The target is guanylate kinase.

Target sequence: MNKVVILSAPSGAGKTTIVHALLQAGLPLGFSISATSRPAREHETNGVDYYFFTVEDFKEKIAHHEFIEWEEVYDGLFYGTLKTELERVWKSGQAIVFDVDVKGGVNLKKHFSETALSIFIQPPSVKELEKRLRNRKTETEESIKKRIDRARYELGFASQFDVVVVNDNLEEAVNKANNLVKDFLAK

Starting binder: QLSPQEERELEELDRIAQRQIREHLERTGNERRVRNIRRFFHTLRRQIIADGMDEDPYEFLRRLDQ

Backbone model:
Amino acid sequence: MNKVVILSAPSGAGKTTIVHALLQAGLPLGFSISATSRPAREHETNGVDYYFFTVEDFKEKIAHHEFIEWEEVYDGLFYGTLKTELERVWKSGQAIVFDVDVKGGVNLKKHFSETALSIFIQPPSVKELEKRLRNRKTETEESIKKRIDRARYELGFASQFDVVVVNDNLEEAVNKANNLVKDFLAK
Amino acid sequence: QLSPQEERELEELDRIAQRQIREHLERTGNERRVRNIRRFFHTLRRQIIADGMDEDPYEFLRRLDQ
């Protein structure tokens, strides 16, 4: 069936590492090919790396509701996921993985409802998150404060996800996420 | 607009991604898995551009490089 797995996390919770590990587990999961308004680089191929559109074409597709999700990250720089790309991934026999911010995750869960599993990755506490961030010598105090404030805001979205996975021990968090996805895909 | 430092960080990510893709393909020949790895890096690139690095850039890139 046409299933979706959504992963979101506050900054610093280790979501990216968990997502990377999930891709190594051999589950029938696929990322969609993103659409973008930036030009292709020399080594990039349309329909492989991204679907490349002009800004005008991207905006036209927005107006015609061709994206399931999209974002303007800087003026003139768009990213999004085409609805037709969802069909392509599902036809390949894979569930679609969305690795998105917390607001995007909530919106996608509302759209897909019961065909989506939404997972929120959480640090054990804000104190533990702060400790992790301060342990990095490349972080300024200003940067740490900003990340902590953002994380507090993002933690407020946890109750809007189907499941919360606490990332205290990475291996255990990966195993829990893997089992949750495996069980969801079996339904 | 991306700063020059952000552009350098993204270029380094791209180099690591290309190396991991080539090494994985050479080791396993599993094109489906290589496509998923490629798309993971594209999703990560988008997140970095939109929100900045989730973790310390040097530690994160070093961990991916393993």

Every structure and binding outcome here is a computed prediction, not a measurement.

## Position 33

Binder R33 hydrogen-bonds to the backbone of target Q24. What does R to L at position 33 do to affinity?

It raises predicted affinity over the starting binder. L33 rests against target Q24, and binder Q20 gains a hydrogen bond to target H20. A nonpolar contact may suit this spot better than a flexible, charged one. This candidate becomes the template, the best design so far, on which the next replacement is made.

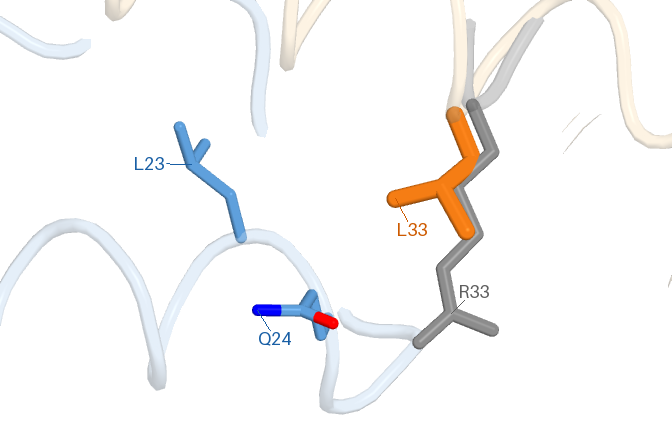
R to L at position 33 near target L23 and Q24, with the old side chain gray, the new one orange and target residues blue. Here and below, any dashes link polar atoms that lie close in one sampled model; some don't hold up in repeat predictions, and the text doesn't count them.

## Position 40

Binder F40 nestles among target T16, V19, H20, L23 and F31. What would you expect from F to D at position 40?

Expect far weaker binding. The candidate has no reliable predicted placement on the target, probably because a small, charged side chain cannot stand in for a ring in this largely hydrophobic patch. The template keeps F40.

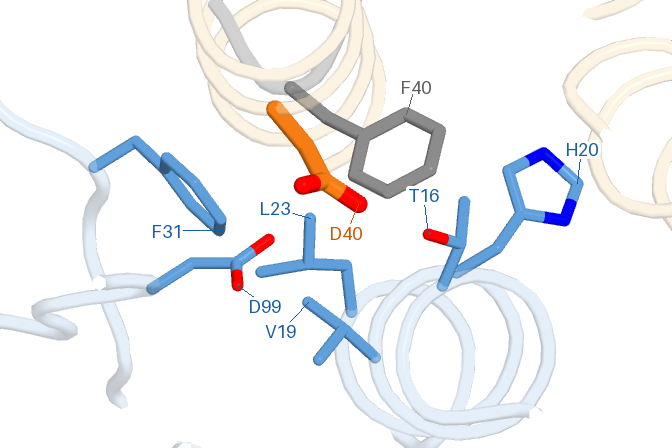
F to D at position 40, overlaid on the earlier pose, with target T16, V19, H20, L23 and F31.

## Position 39

Binder R39 lies along target F31, S32 and I33, hydrogen-bonding to the F31 backbone near the like-charged target R88. How does R to K at position 39 compare with the template?

It falls short in predicted affinity, so R39 stays. K39 touches target F31 and hydrogen-bonds to S34 and the S32 backbone, but binder R46 loses its salt bridge to target E69. Lysine may unsettle neighboring contacts while retaining the positive charge.

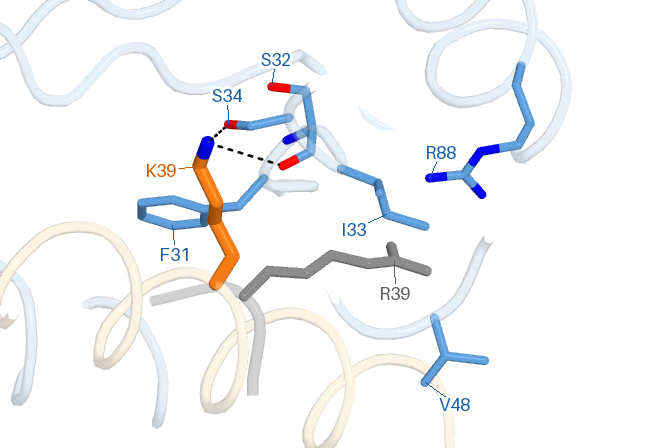
R to K at position 39, with target F31, S32, I33, S34 and R88.

## Position 44

Binder L44 sits against target T16. True or false: L to H at position 44 changes binding very little.

False; predicted binding deteriorates sharply, and L44 stays. No trustworthy bound arrangement emerges. A rigid, polar ring may fit poorly where leucine offers a nonpolar surface.

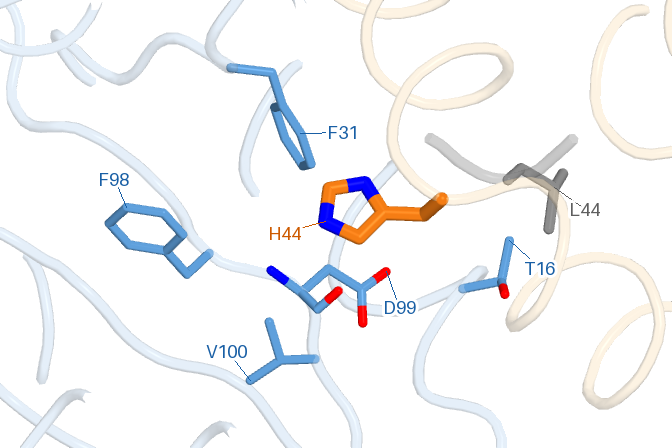
L to H at position 44, with target T16, F31, F98, D99 and V100.

## Position 39 again

Binder R39 still contacts target F31, S32 and I33, close to target R88. Would R to Q at position 39 hurt the binder's grip?

No, it is predicted to improve it. Q39 keeps contact with target F31 and I33 and hydrogen-bonds to the backbone of target V48 and D49. A neutral amide plausibly suits this site better than either arginine or lysine, supplying hydrogen bonds without positive charge. Q39 joins the template.

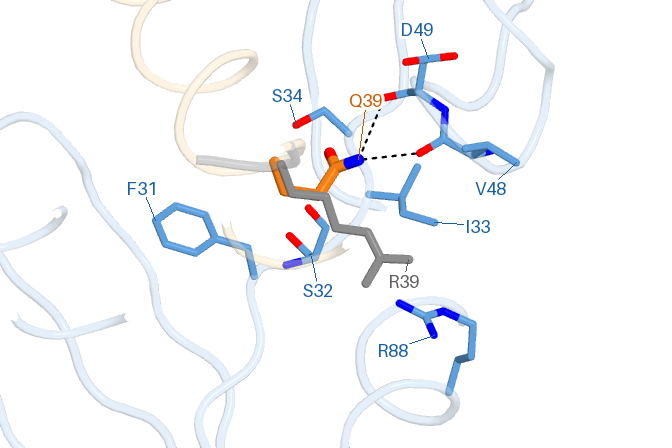
R to Q at position 39, with target F31, I33, V48, D49 and R88.

## Position 44 again

Binder L44 still leans on target T16. Does L to S at position 44 hurt binding?

Yes, predicted binding suffers greatly, and the template is unchanged. S44 scarcely reaches target T16, and binder I37 loses contact with target Q24. Together with the histidine result, this suggests a need for hydrophobic bulk.

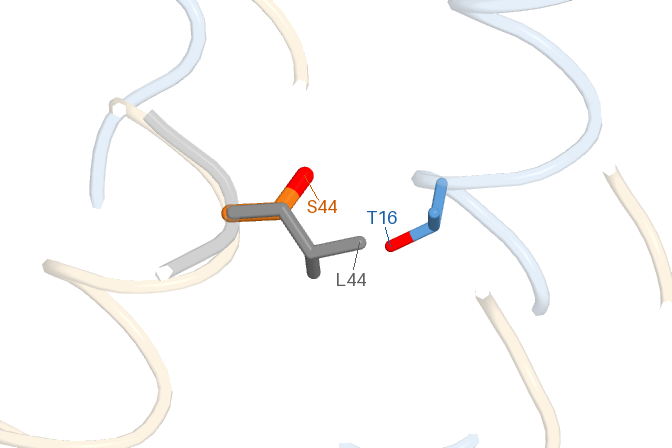
L to S at position 44, with target T16.

## Position 41

Binder F41 only grazes target H20. What does F to M at position 41 do to affinity?

It greatly reduces predicted affinity, so F41 stays. M41 has no lasting target contact. Elsewhere, binder D54 gains a salt bridge to target R147, while binder Q20, I37 and Q39 lose contacts. Direct contacts do not explain so large a drop; the ring may support the binder's own fold.

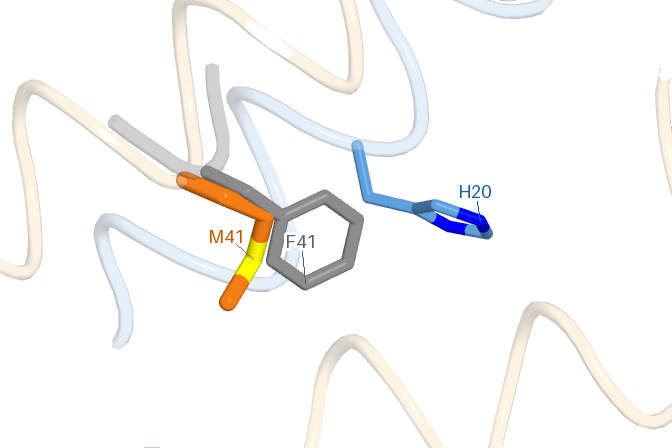
F to M at position 41, with target H20.

## Position 36

Binder N36 touches target L23 and hydrogen-bonds to the backbone of target L29 and F31. What would you expect from N to Y at position 36?

Expect much weaker binding. Y36 meets target V19, L23 and F31, but those backbone bonds disappear and the binder shifts. The small amide probably holds the helix in a position that a bulky ring cannot. The template keeps N36.

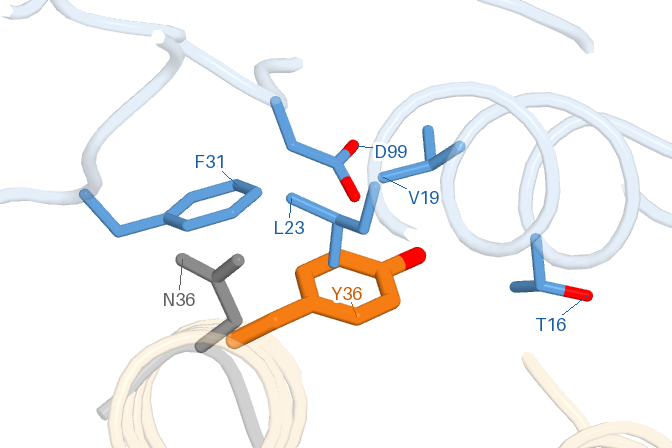
N to Y at position 36, with the old binder overlaid on the new pose, beside target V19, L23 and F31.

## Position 14

Binder D14, in the first helix, forms a salt bridge with target R41. How does D to Q at position 14 compare with the template?

It falls far short in predicted affinity, and D14 stays. Q14 hydrogen-bonds to target E44 instead, and binder Q20, I37 and Q39 lose contacts. A neutral hydrogen bond seems a poor substitute for pairing with the target's positive charge.

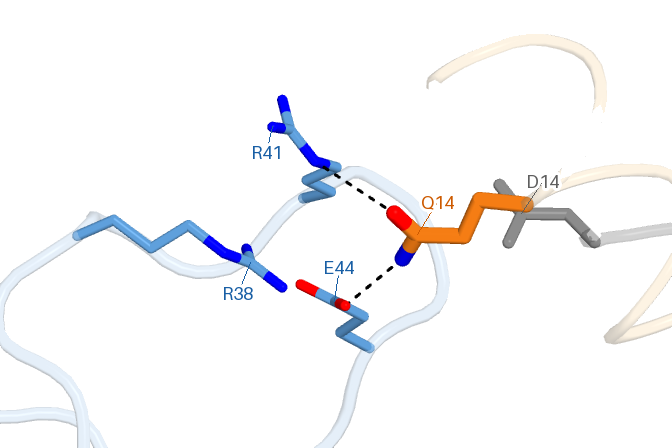
D to Q at position 14, with target R38, R41 and E44.

## Positions 54 and 63

Binder D54, in a loop, hydrogen-bonds to target S11 and, through its backbone, R136; binder R63 brushes target T17. True or false: D to S at position 54 with R to Y at position 63 changes binding very little.

True, as predicted, and neither is kept. S54 makes only faint contacts, while Y63 lies against target T17 and L170. Losses and gains may cancel, but the replacements are not tested separately.

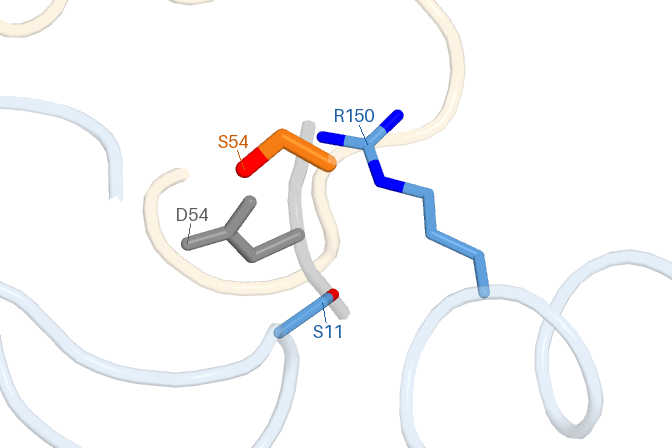
D to S at position 54, with the old binder overlaid on the new pose, beside target S11 and R150.

## Positions 40 and 53

Binder F40 covers the patch around target V19, L23 and F31, and the backbone of binder M53 hydrogen-bonds to target R136. Would F to E at position 40 with M to D at position 53 hurt the binder's grip?

Yes, the modelled grip weakens severely, and neither is kept. The binder shifts, E40 hydrogen-bonds to target H20 but leaves T16 and V19, and D53 holds no stable contact. Charge at position 40 is a likely cause, given the aspartate candidate, though D53 may contribute.

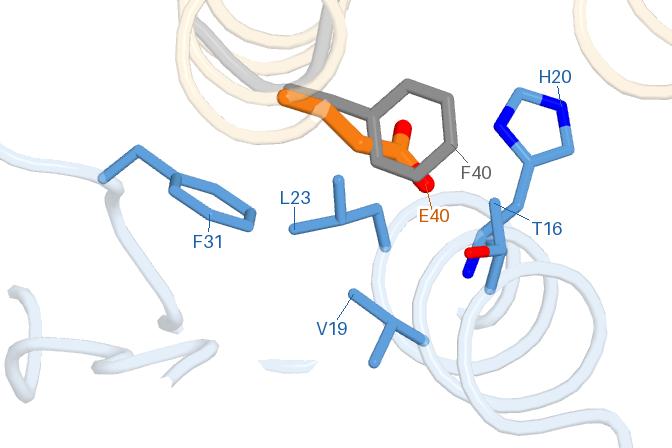
F to E at position 40, with target T16, V19, H20, L23 and F31.

## Positions 46 and 60

Binder R46 forms salt bridges with target E69 and E71 and touches Y79; binder F60 touches target T16. Does R to F at position 46 with F to L at position 60 hurt binding?

No, predicted binding is essentially unchanged, and the template stands. F46 rests on target V73 and Y79, while L60 still meets target T16. Nonpolar contact may compensate for the lost salt bridges.

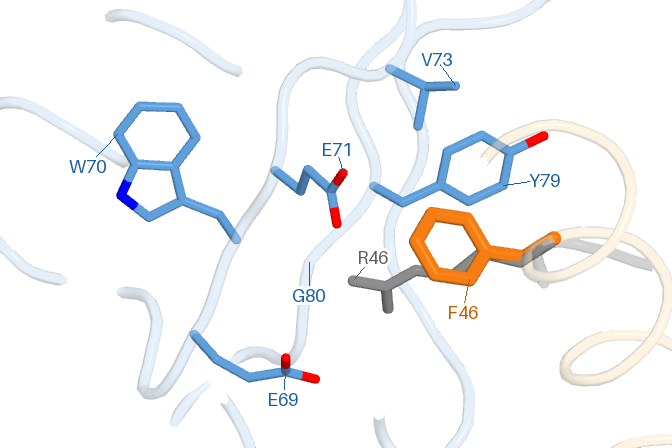
R to F at position 46, with target E69, E71, V73 and Y79.

## Position 24

Binder H24, in the first helix, hardly reaches target Q24. What does H to L at position 24 do to affinity?

It raises predicted affinity, and L24 enters the template. L24 has no persistent target contact, so the effect is probably indirect, perhaps through how the helices settle together. Some contacts fade, while binder L2 reaches target Y74, binder I37 meets target L23, and binder D56 hydrogen-bonds to the target G12 backbone.

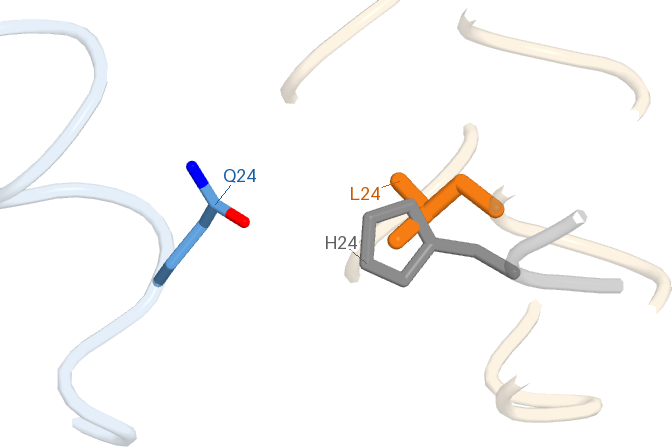
H to L at position 24, with target Q24.

## Position 55

Binder E55, starting the third helix, skims target S11, R132, L133, R136 and R147. What would you expect from E to S at position 55?

Expect roughly unchanged binding. S55 only brushes target R136. Despite the nearby arginines, the glutamate has no firm salt bridge to lose, which may explain the tolerance. The template keeps E55.

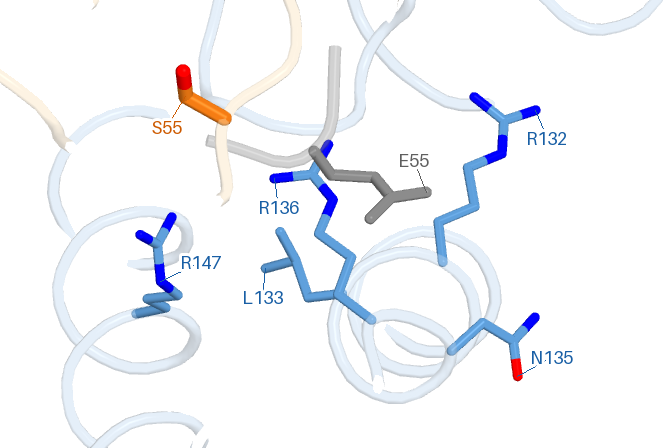
E to S at position 55, with target R132, L133, R136 and R147.

## Position 58

Binder Y58 lies against target R136. How does Y to E at position 58 compare with the template?

It closely matches the template's predicted affinity and is not kept. E58 just grazes target T138. Binder D51 gains a salt bridge to target R147, while binder D56 loses bonds to the target G12 and A13 backbone, possibly an even trade.

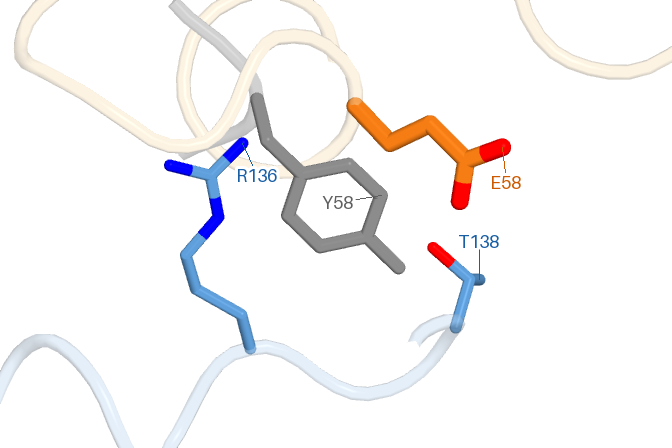
Y to E at position 58, with target R136 and T138.

## Position 38

Binder R38 touches target V48. True or false: R to Q at position 38 changes binding very little.

True; computed binding holds steady, and the template stands. Q38 hydrogen-bonds to target D49, suggesting that a neutral polar side chain serves about as well as a positive one here.

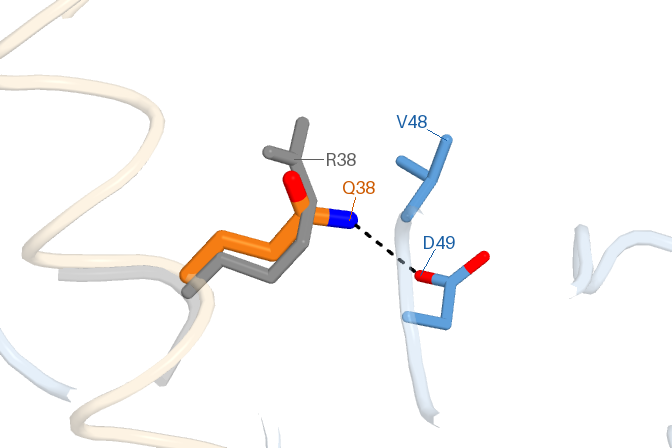
R to Q at position 38, with target V48 and D49.

## Positions 54 and 56

Binder D54 now only skims target S11, R136, R147 and R150, while binder D56 hydrogen-bonds to the target backbone from G12 to K15. Would D to E at position 54 with D to E at position 56 hurt the binder's grip?

No, the predicted grip improves, and both are kept. E54 hydrogen-bonds to target S11 and forms a salt bridge with R150. E56 lies against target G14 and T16 and hydrogen-bonds to the backbones and side chains of T16 and T17. Longer side chains probably carry the same charges to better partners, though neither replacement can be credited alone.

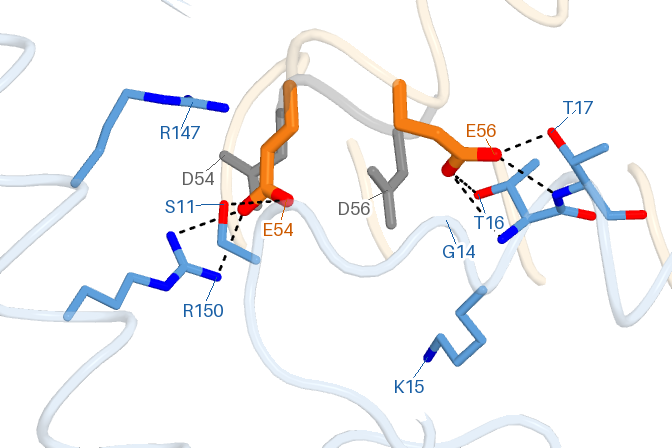
D to E at positions 54 and 56, with target S11, G14, T16, T17 and R150.

## What the predictions favor

This last candidate is the best overall, with far better predicted binding than the start. It carries the new residues L24, L33, Q39, E54 and E56.

Final binder: QLSPQEERELEELDRIAQRQIRELLERTGNERLVRNIRQFFHTLRRQIIADGMEEEPYEFLRRLDQ

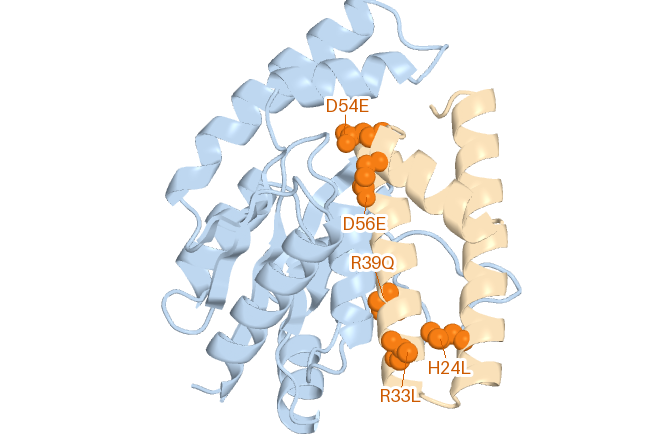
The final complex, with the target pale blue, the binder pale orange and side chains that differ from the start as orange spheres.

The binder's second helix carries most of the modelled interface. The predictions favor hydrophobic F40 and L44 facing the patch formed by target T16, V19, H20, L23 and F31, with L33 beside target Q24. They favor neutral amides at binder positions 36 and 39, which bond to the target backbone. Binder H42, T43, Q47, I49 and D51 extend the interface, but no candidate tests them.

Beyond that helix, the predictions favor acidic side chains: D14 facing target R41, and the pair E54 and E56 reaching target S11, R150, T16 and T17. They also favor binder L24 and F41, despite little direct target contact. Binder positions 38, 55 and 58 tolerate the replacements tried, as do 46 and 60 when changed together.

The predictions argue against negative charge at position 40, histidine or serine at 44, a bulky ring at 36, positive charge at 39, methionine at 41 and removing the charge at 14.